# Substitutions in a minibinder against a Paenibacillus DUF4183 domain-containing protein

Target, DUF4183 domain-containing protein from Paenibacillus: MVGGVIHIRARASLDLTSCKPEKKKKRKSTKAEYVSKTCFFYAISDGDKRCYTEADRTKGYGVQSIPDPETVTFTQVFINGVLQPSTLYRINKGEIIIISKDVPDKGVPIIVQSIRIYKRRLGRG

Starting binder: DEEEEEERREFEEMLKHMEEETEKALEIIIEFLRKGAKSKEEIEQYAKRMTDPTMIAQLIEILLQIIEENQ

A model of the two together, with the target as the first chain:
């Protein structure tokens, strides 16, 4: 069984230049077998709500999305810069739901990083 | 004004730190995938390259899932 932890797709249809590429600098000397792509979402807590959708994104920081979790390798959520255990939130396509006991304080940044790791095709391109 | 500018700078510094932490985690995961490591001892060695306990716990779960999916 492959692909359960790593969602290897034949070709992502997303435009790599519109996402902030964290691992694009690569080298081509050896055939790196794995590459990654990260999508970001940034919101500011209002102190009350737990469900944040893409409409809640902080404007001015580029293209933002929360992909379908079945299409990513893993997700990291930071609240006020602190990485959250996965038991404290739920991710669905286009939304994050905070399920921790307390709601984040008003003004606190909520950041979702959705990371895909791909196995690079073999051979020369 | 100065208050708004400072808040933006603090936010952007926070983003930079988080991106650095995420980048370190990615390097660990990719190295684990390349090596094909299969044991719990190896998982802990890889995950403990990070220092934040929440990140370490997350990496352990990710690396365990990689092993289980390869069964």
């Amino acid at each position: 069984m492959v692909g359960g932890v790593i969602h290897i797709r034949a070709r992502a249809s997303l435009d790599l230049t519109s996402c902030k590429p964290e691992k694009k600098k690569k080298r081509k000397s050896t055939k790196a077998e794995y590459v990654s792509k990260t999508c970001f979402f940034y919101a500011i807590s209002d102190g009350d709500k737990r469900c944040y959708t893409e409409a809640d994104r902080t404007k001015g920081y580029g293209v933002q999305s929360i992909p379908d979790p079945e299409t990513v390798t893993f997700t990291q959520v930071f609240i006020n810069g602190v990485l959250q255990p996965s038991t404290l939130y739920r991710i669905n396509k286009g939304e994050i739901i905070i399920i921790s006991k307390d709601v984040p304080d008003k003004g606190v940044p909520i950041i979702v990083q959705s990371i895909r790791i791909y196995k690079r095709r073999l051979g020369r391109g | 004004d100065e208050e708004e500018e400072e808040e933006r700078r603090e936010f952007e510094e926070m983003l930079k730190h988080m991106e650095e932490e995420t980048e370190k985690a990615l390097e660990i995961i990719i190295e684990f995938l390349r090596k094909g490591a299969k044991s719990k001892e190896e998982i802990e060695q890889y995950a403990k390259r990070m220092t934040d306990p929440t990140m370490i716990a997350q990496l352990i779960e990710i690396l365990l899932q990689i092993i289980e999916e390869n069964q």

All structures and binding changes here are computational predictions, not measurements.

## Helix 1 and the target strands

Step 1 is E19D/L26F/L33I/E69D. Binder E19 rests on target F40, L26 on target S36, F74, I115 and I117, and L33 on target Y34. With these installed, the binder is predicted to prove far inferior to the starting design, which remains the incumbent. No reliable pose emerges; phenylalanine may be too bulky at 26.

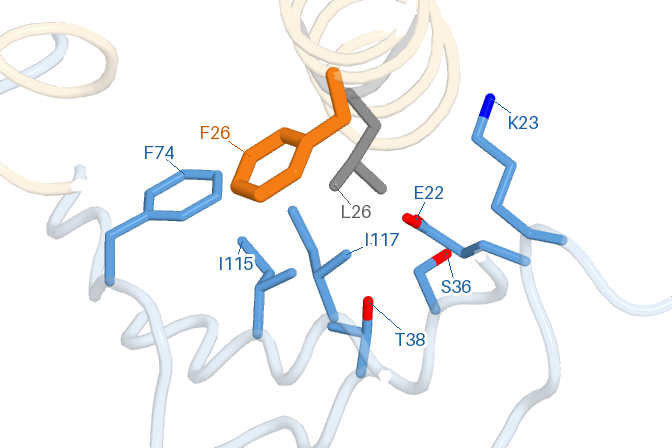
L26F overlaid on the incumbent's pose near target F74, I115 and I117, with the old side chain gray, the new one orange and target residues blue. Only one of the repeated predictions is pictured each time, with dashes for its possible hydrogen bonds; the text counts only contacts that most of the models share.

Step 2 is T22L/E23Q/L33Y/N70W. Binder T22 hydrogen-bonds to target Q76 and Q113 and lies against I115. By the model's reckoning, the variant is a weaker binder. In a shifted pose, L22 meets target F74 and I115, and Y33 reaches target I117. Leucine has no hydroxyl to offer the glutamines, a plausible cost.

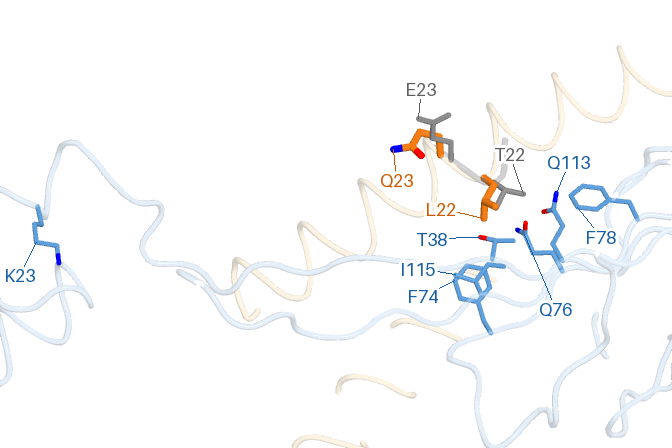
T22L/E23Q with target F74, Q76, Q113 and I115.

Step 3 is R8I/F11L/Q58R/N70D. Binder F11 sits against target Y42, Y61 and P109, while Q58, on helix 3, hydrogen-bonds to target Q76 and the T75 backbone. The set leaves the predicted hold far looser. L11 loses Y42, R58 loses Q76, and the shifted binder gives up its E12 hydrogen bond to target Y61. Both the aromatic patch and the polar site appear less well served.

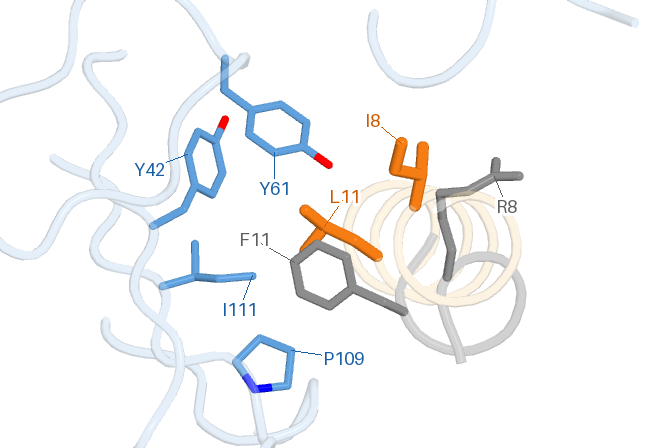
F11L/R8I with target Y42, Y61 and P109.

Step 4, R8I/M18L/L33S/N70D, alters binder M18, which contacts target F78 and I111, and L33 beside target Y34. The sequence is predicted to bind far more loosely, and no dependable pose forms. Branched leucine may fit where flexible methionine did only with strain, and serine offers Y34 little surface.

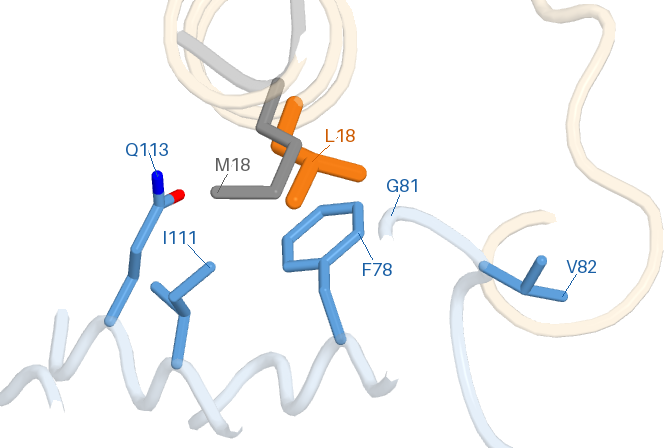
M18L overlaid on the incumbent's pose near target F78 and I111.

Step 5, E27D/L33Q/Q58V/N70S, replaces the binder's partners for target Y34 (L33) and for T75 and Q76 (Q58). Applied to the incumbent, it strongly disfavors predicted binding. The pose is uncertain, but valine's side chain cannot make the hydrogen bonds of Q58.

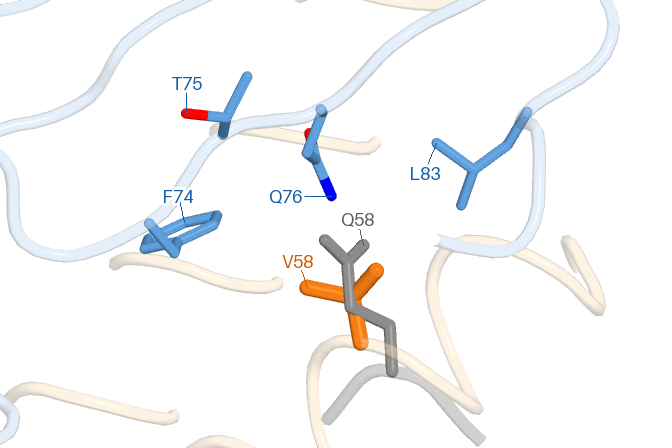
Q58V overlaid on the incumbent's pose near target T75 and Q76.

Step 6 is F11L/L33Y/E69D, at the binder's contacts with the target Y42/Y61/P109 patch and with Y34. Taken together, these appear in the model to disfavor binding strongly. Y33 keeps Y34, but the pose shifts, L11 misses Y42, and binder E12 and E19 leave target Y61 and F40. The resemblance to step 3 implicates F11L.

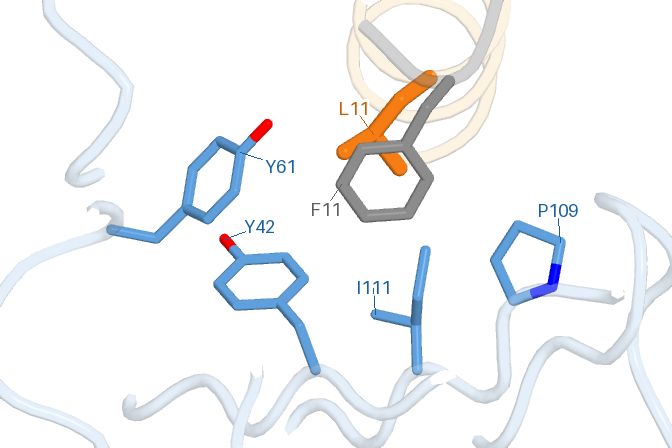
F11L with target Y42, Y61 and P109.

Step 7, F11V/E23W/I30Y/L33Y, changes binder F11 in that patch, plus I30 and L33, both against target Y34. With these installed, the binder is expected to prove far inferior. No trustworthy pose results; valine probably covers too little of the patch, and the new tyrosines may crowd Y34.

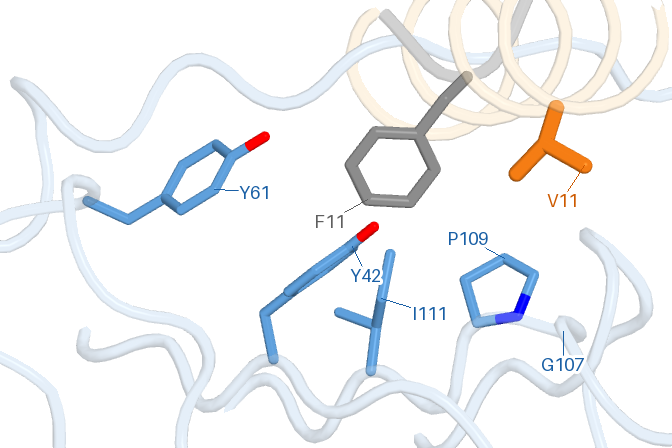
F11V with target Y42, Y61 and P109.

## The target surface from F78 to Y61

Step 8 is E3L/M18A/Q58N. Binder E3 has no stable target contact, M18 touches target F78 and I111, and Q58 bonds to target T75 and Q76. By the model's reckoning, this is a stronger binder, and it becomes the incumbent. A18 keeps both contacts and adds a backbone hydrogen bond to target Q113, while N58 retains only Q76. As the pose shifts, binder F11 gains target I44 and T58, E21 gains F78, and T22 loses its bond to Q76. Shorter side chains may let the helices settle closer, though no substitution is tested alone.

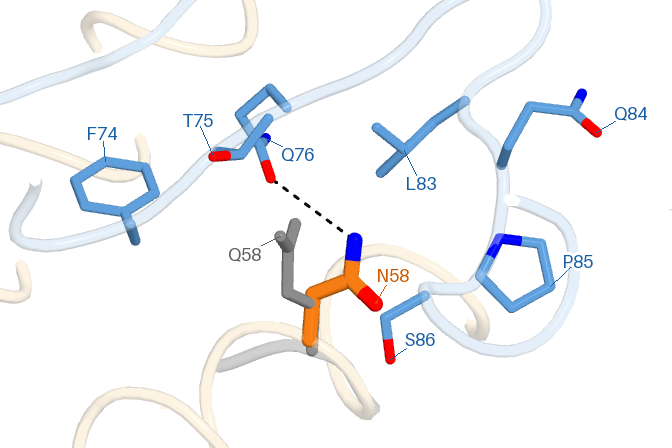
Q58N with target T75, Q76 and L83.

Step 9 is A18F/E19I/I29V. Binder A18 faces target F78, I111 and Q113, E19 faces F40, and I29 faces F74 and I117. The set leaves the computed hold far looser, without a credible pose. A ring at 18 would likely obstruct the close approach that alanine allows.

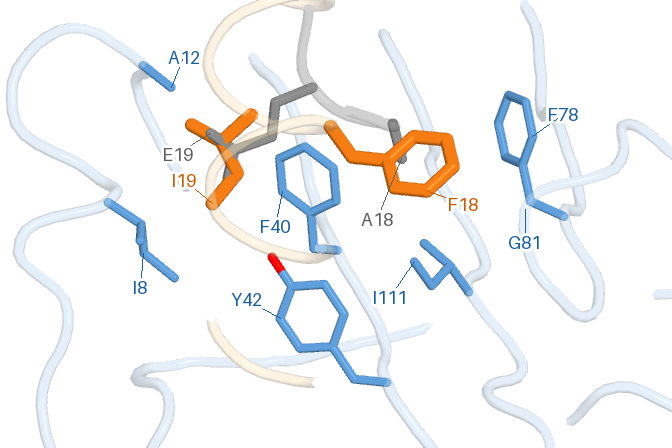
A18F/E19I with target F40, F78 and I111.

Step 10, A18Q/E19K/E23D/M55Q, revisits binder A18 and E19 and replaces M55, which lies on target Q76 and L83. The sequence is predicted to bind more loosely. K19 keeps F40 and Q55 hydrogen-bonds to Q76, but Q18 loses target I111 and Q113, again suggesting that position 18 should be small.

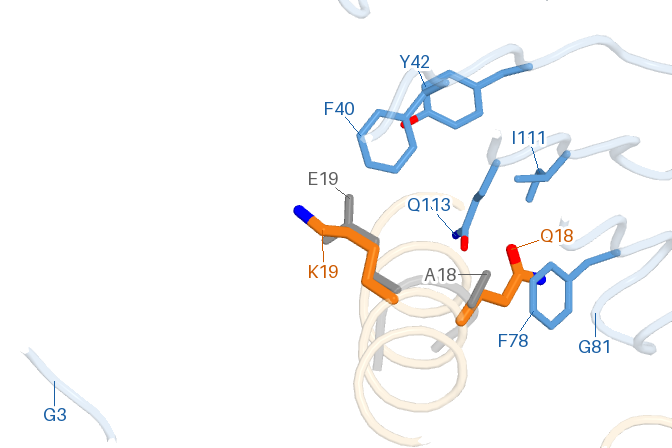
A18Q/E19K with target F40, F78, I111 and Q113.

Step 11 is F11N/L15E/E19L/L33K. Binder F11 and L15 jointly cover target Y42 and Y61, with L15 also on I111; E19 and L33 meet target F40 and Y34. Applied to the incumbent, the set strongly disfavors modelled binding. No reliable pose remains, probably because polar and charged groups now face largely nonpolar surfaces.

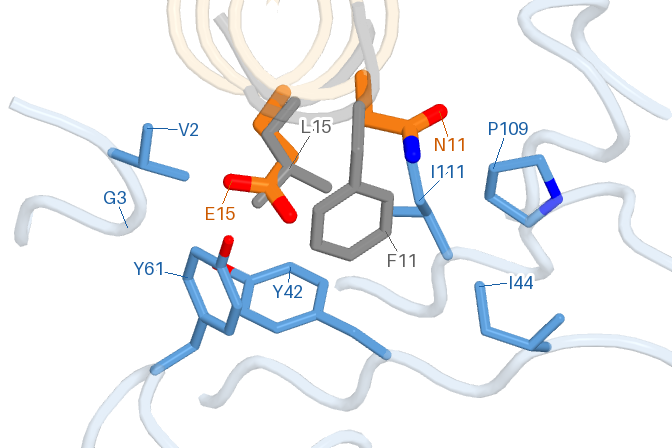
F11N/L15E overlaid on the incumbent's pose near target Y42, Y61 and I111.

Step 12, F11Y/L15A/E23Y, alters the same binder pair over target Y42 and Y61, along with noncontacting E23. Taken together, these appear to disfavor predicted binding strongly. Y11 keeps its packing and adds hydrogen bonds to target T58 and the A43 backbone, yet A15 reaches only Y42. Lost packing at 15, or the cost of burying a hydroxyl, may outweigh the new bonds.

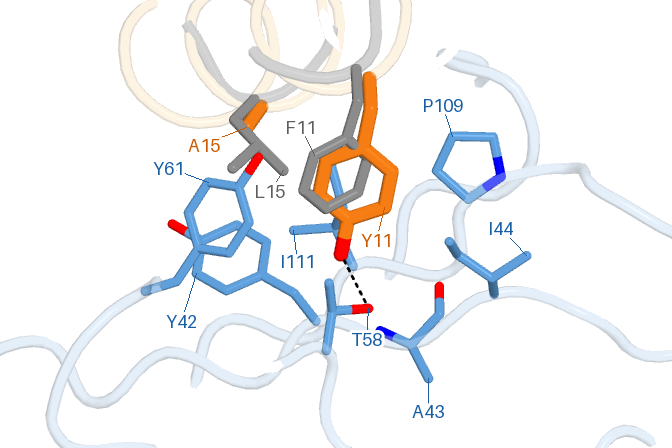
F11Y/L15A with target Y42, A43, T58, Y61 and I111.

## Helix 3 and the interface margins

Step 13 is E19K/L26T/I62T/Q65K. Binder E19 touches target F40, L26 spans S36, F74, I115 and I117, I62 meets F74, and Q65 grazes T73. With these installed, the binder is predicted to prove superior, and it becomes the incumbent. K19 and T62 keep their partners, T26 retains only I117, and K65 brushes target I6 and T73. Binder A25 now reaches target F74, while the step 8 gains at F11 and E21 lapse. Smaller residues may ease the fit around F74, but the contacts do not clearly explain the improvement.

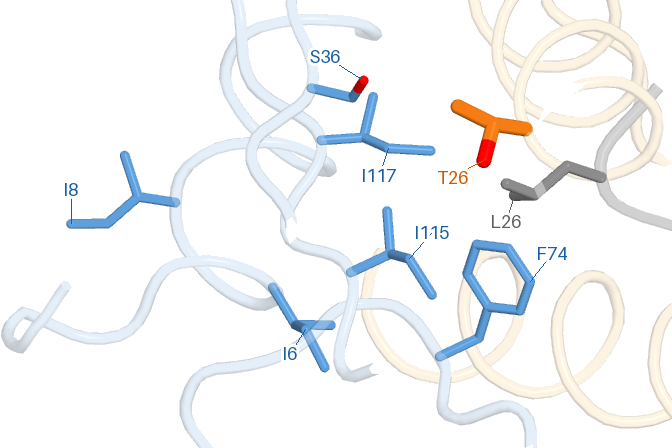
L26T with target S36, F74, I115 and I117.

Step 14 is E2N/R8K/E21L. Binder R8 and E21 only skim target Y61 and F78, respectively. By the model's reckoning, the variant is about as good as the incumbent, which stays. L21 settles against F78, but this contact seems too peripheral to matter.

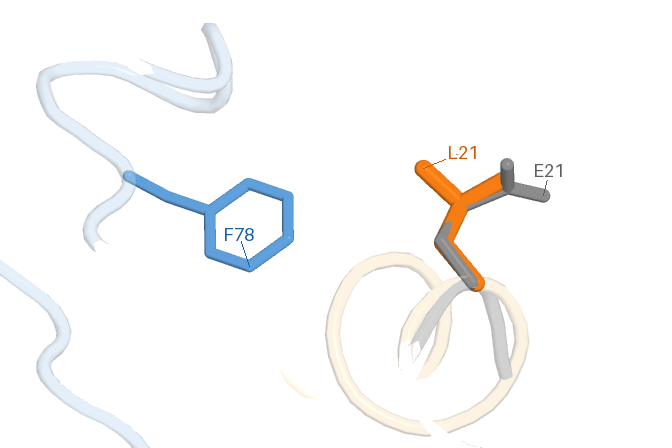
E21L with target F78.

Step 15 is H17S/L33V/T54R/I66Y. Binder T54 lies along target L83, Q84 and P85, L33 touches Y34, and H17 and I66 are marginal. The set leaves the predicted hold looser. V33 keeps Y34, whereas R54 contacts V82 and L83 and abandons Q84 and P85. Compact threonine may suit this target loop better than long arginine.

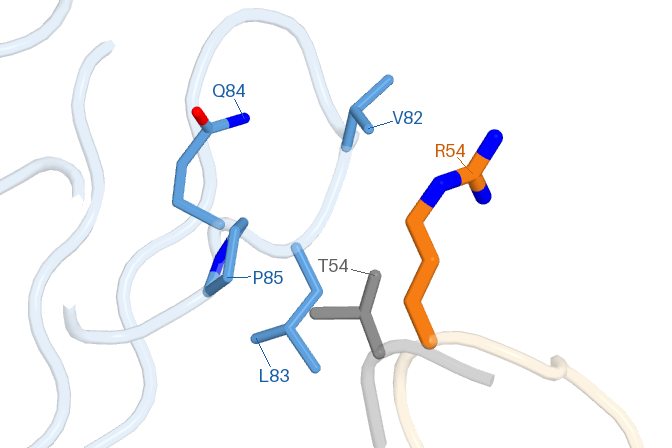
T54R with target V82, L83, Q84 and P85.

Step 16, E2N/E4G/L15V, changes one contacting binder residue, L15, which touches target Y42, Y61 and I111. The sequence is predicted to bind about as tightly, and is not adopted. V15 loses Y61 but keeps Y42 and I111, which appear sufficient.

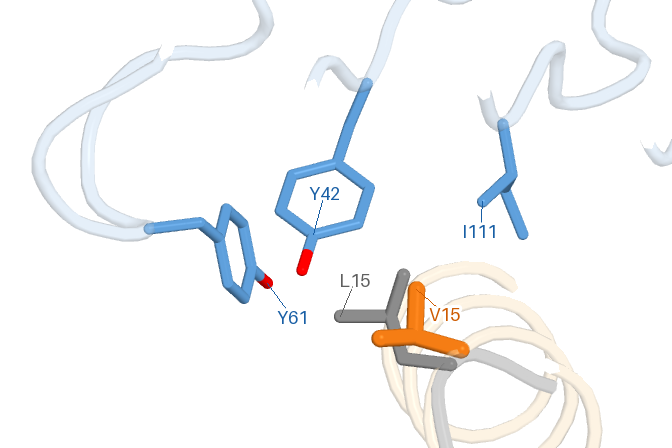
L15V with target Y42, Y61 and I111.

Step 17 is M14K/E21F/T54I/N58Y. Binder M14 covers target N80, G81 and P109, E21 skims F78, T54 lines L83 to P85, and N58 bonds to Q76. Applied to the incumbent, the set strongly disfavors predicted binding. K14 bonds to target N80, F21 meets F78 and L83, and Y58 trades its Q76 bond for packing and a bond to the Q84 backbone. However, I54 hardly reaches L83 and binder M55 loses its contacts, suggesting that tyrosine displaces its neighbors.

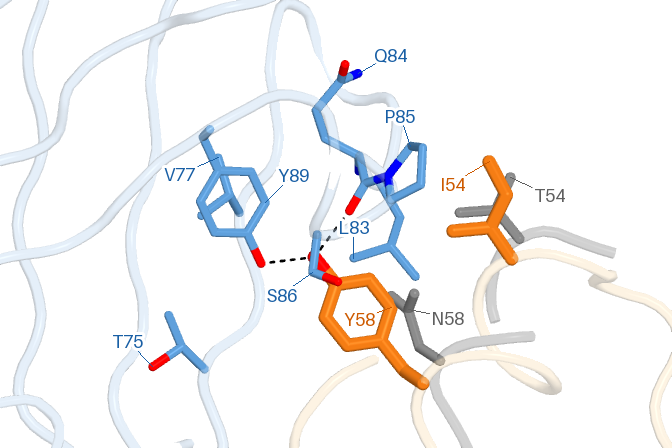
N58Y/T54I with target L83, Q84 and P85.

Step 18 is R8K/L15T/H17W/D52N. Of these binder residues, only L15 packs firmly, against target Y42, Y61 and I111. Taken together, the substitutions appear binding-neutral in the model, and the incumbent stays. Like valine, T15 keeps Y42 and I111. W17 gains target F78, perhaps offsetting the loss of the binder A18 backbone bond to target Q113.

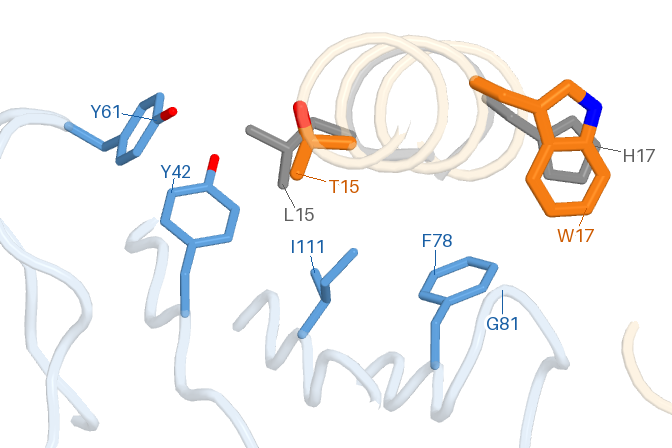
L15T/H17W with target Y42, F78 and I111.

Step 19 is L33W/K38L/E61S/K65R. Binder L33 contacts target Y34, E61 hydrogen-bonds to S86, and K65 brushes I6 and T73. With these installed, the binder is expected to prove far inferior, and no dependable pose forms. Tryptophan may crowd Y34, and serine may fall short of S86.

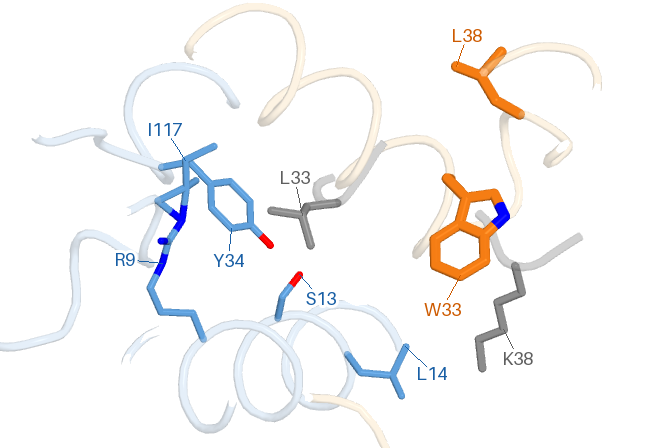
L33W/K38L overlaid on the incumbent's pose near target Y34 and I117.

## The overall interface

The best design comes from step 13 and carries E3L/M18A/E19K/L26T/Q58N/I62T/Q65K. It has a confidently modelled interface and is predicted to bind far better than the start.

Final binder: DELEEEERREFEEMLKHAKEETEKATEIIIEFLRKGAKSKEEIEQYAKRMTDPTMIANLIETLLKIIEENQ

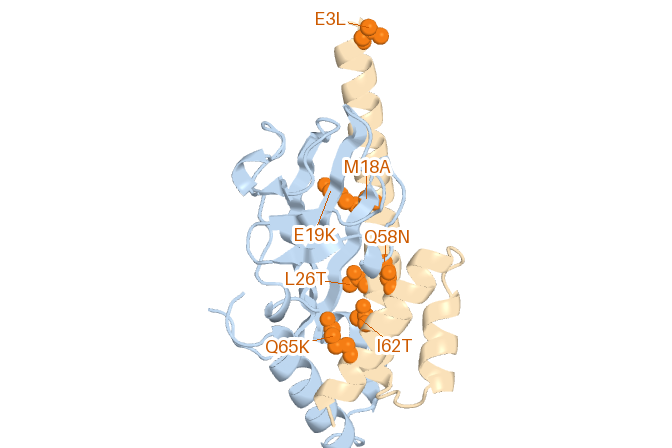
The final complex, with the target pale blue, the binder pale orange and side chains differing from the start as orange spheres.

The predictions favor a long helix laid across the target's strands, with phenylalanine at binder 11 against target Y42, Y61 and P109. Binder 15 accepts leucine, valine or threonine, each reaching target Y42 and I111. Small residues are favored at binder 18, against target F78 and I111, and at 26, against I117. Binder T22 supplies a hydrogen bond to target Q113, while I29, I30 and L33 give aliphatic cover to target F74, I117 and Y34. On helix 3, the model favors compact polar residues: T54 on the target L83 to P85 loop, N58 bonding to Q76, and T62 beside F74.

Because substitutions come in groups, these assignments are inferences. The predictions argue against replacing binder F11 or L33, placing bulk at 18, 26 or 58, or putting alanine or glutamate at 15. Extra hydrophobic contact with target F78 from binder 17 or 21 brings no predicted net gain.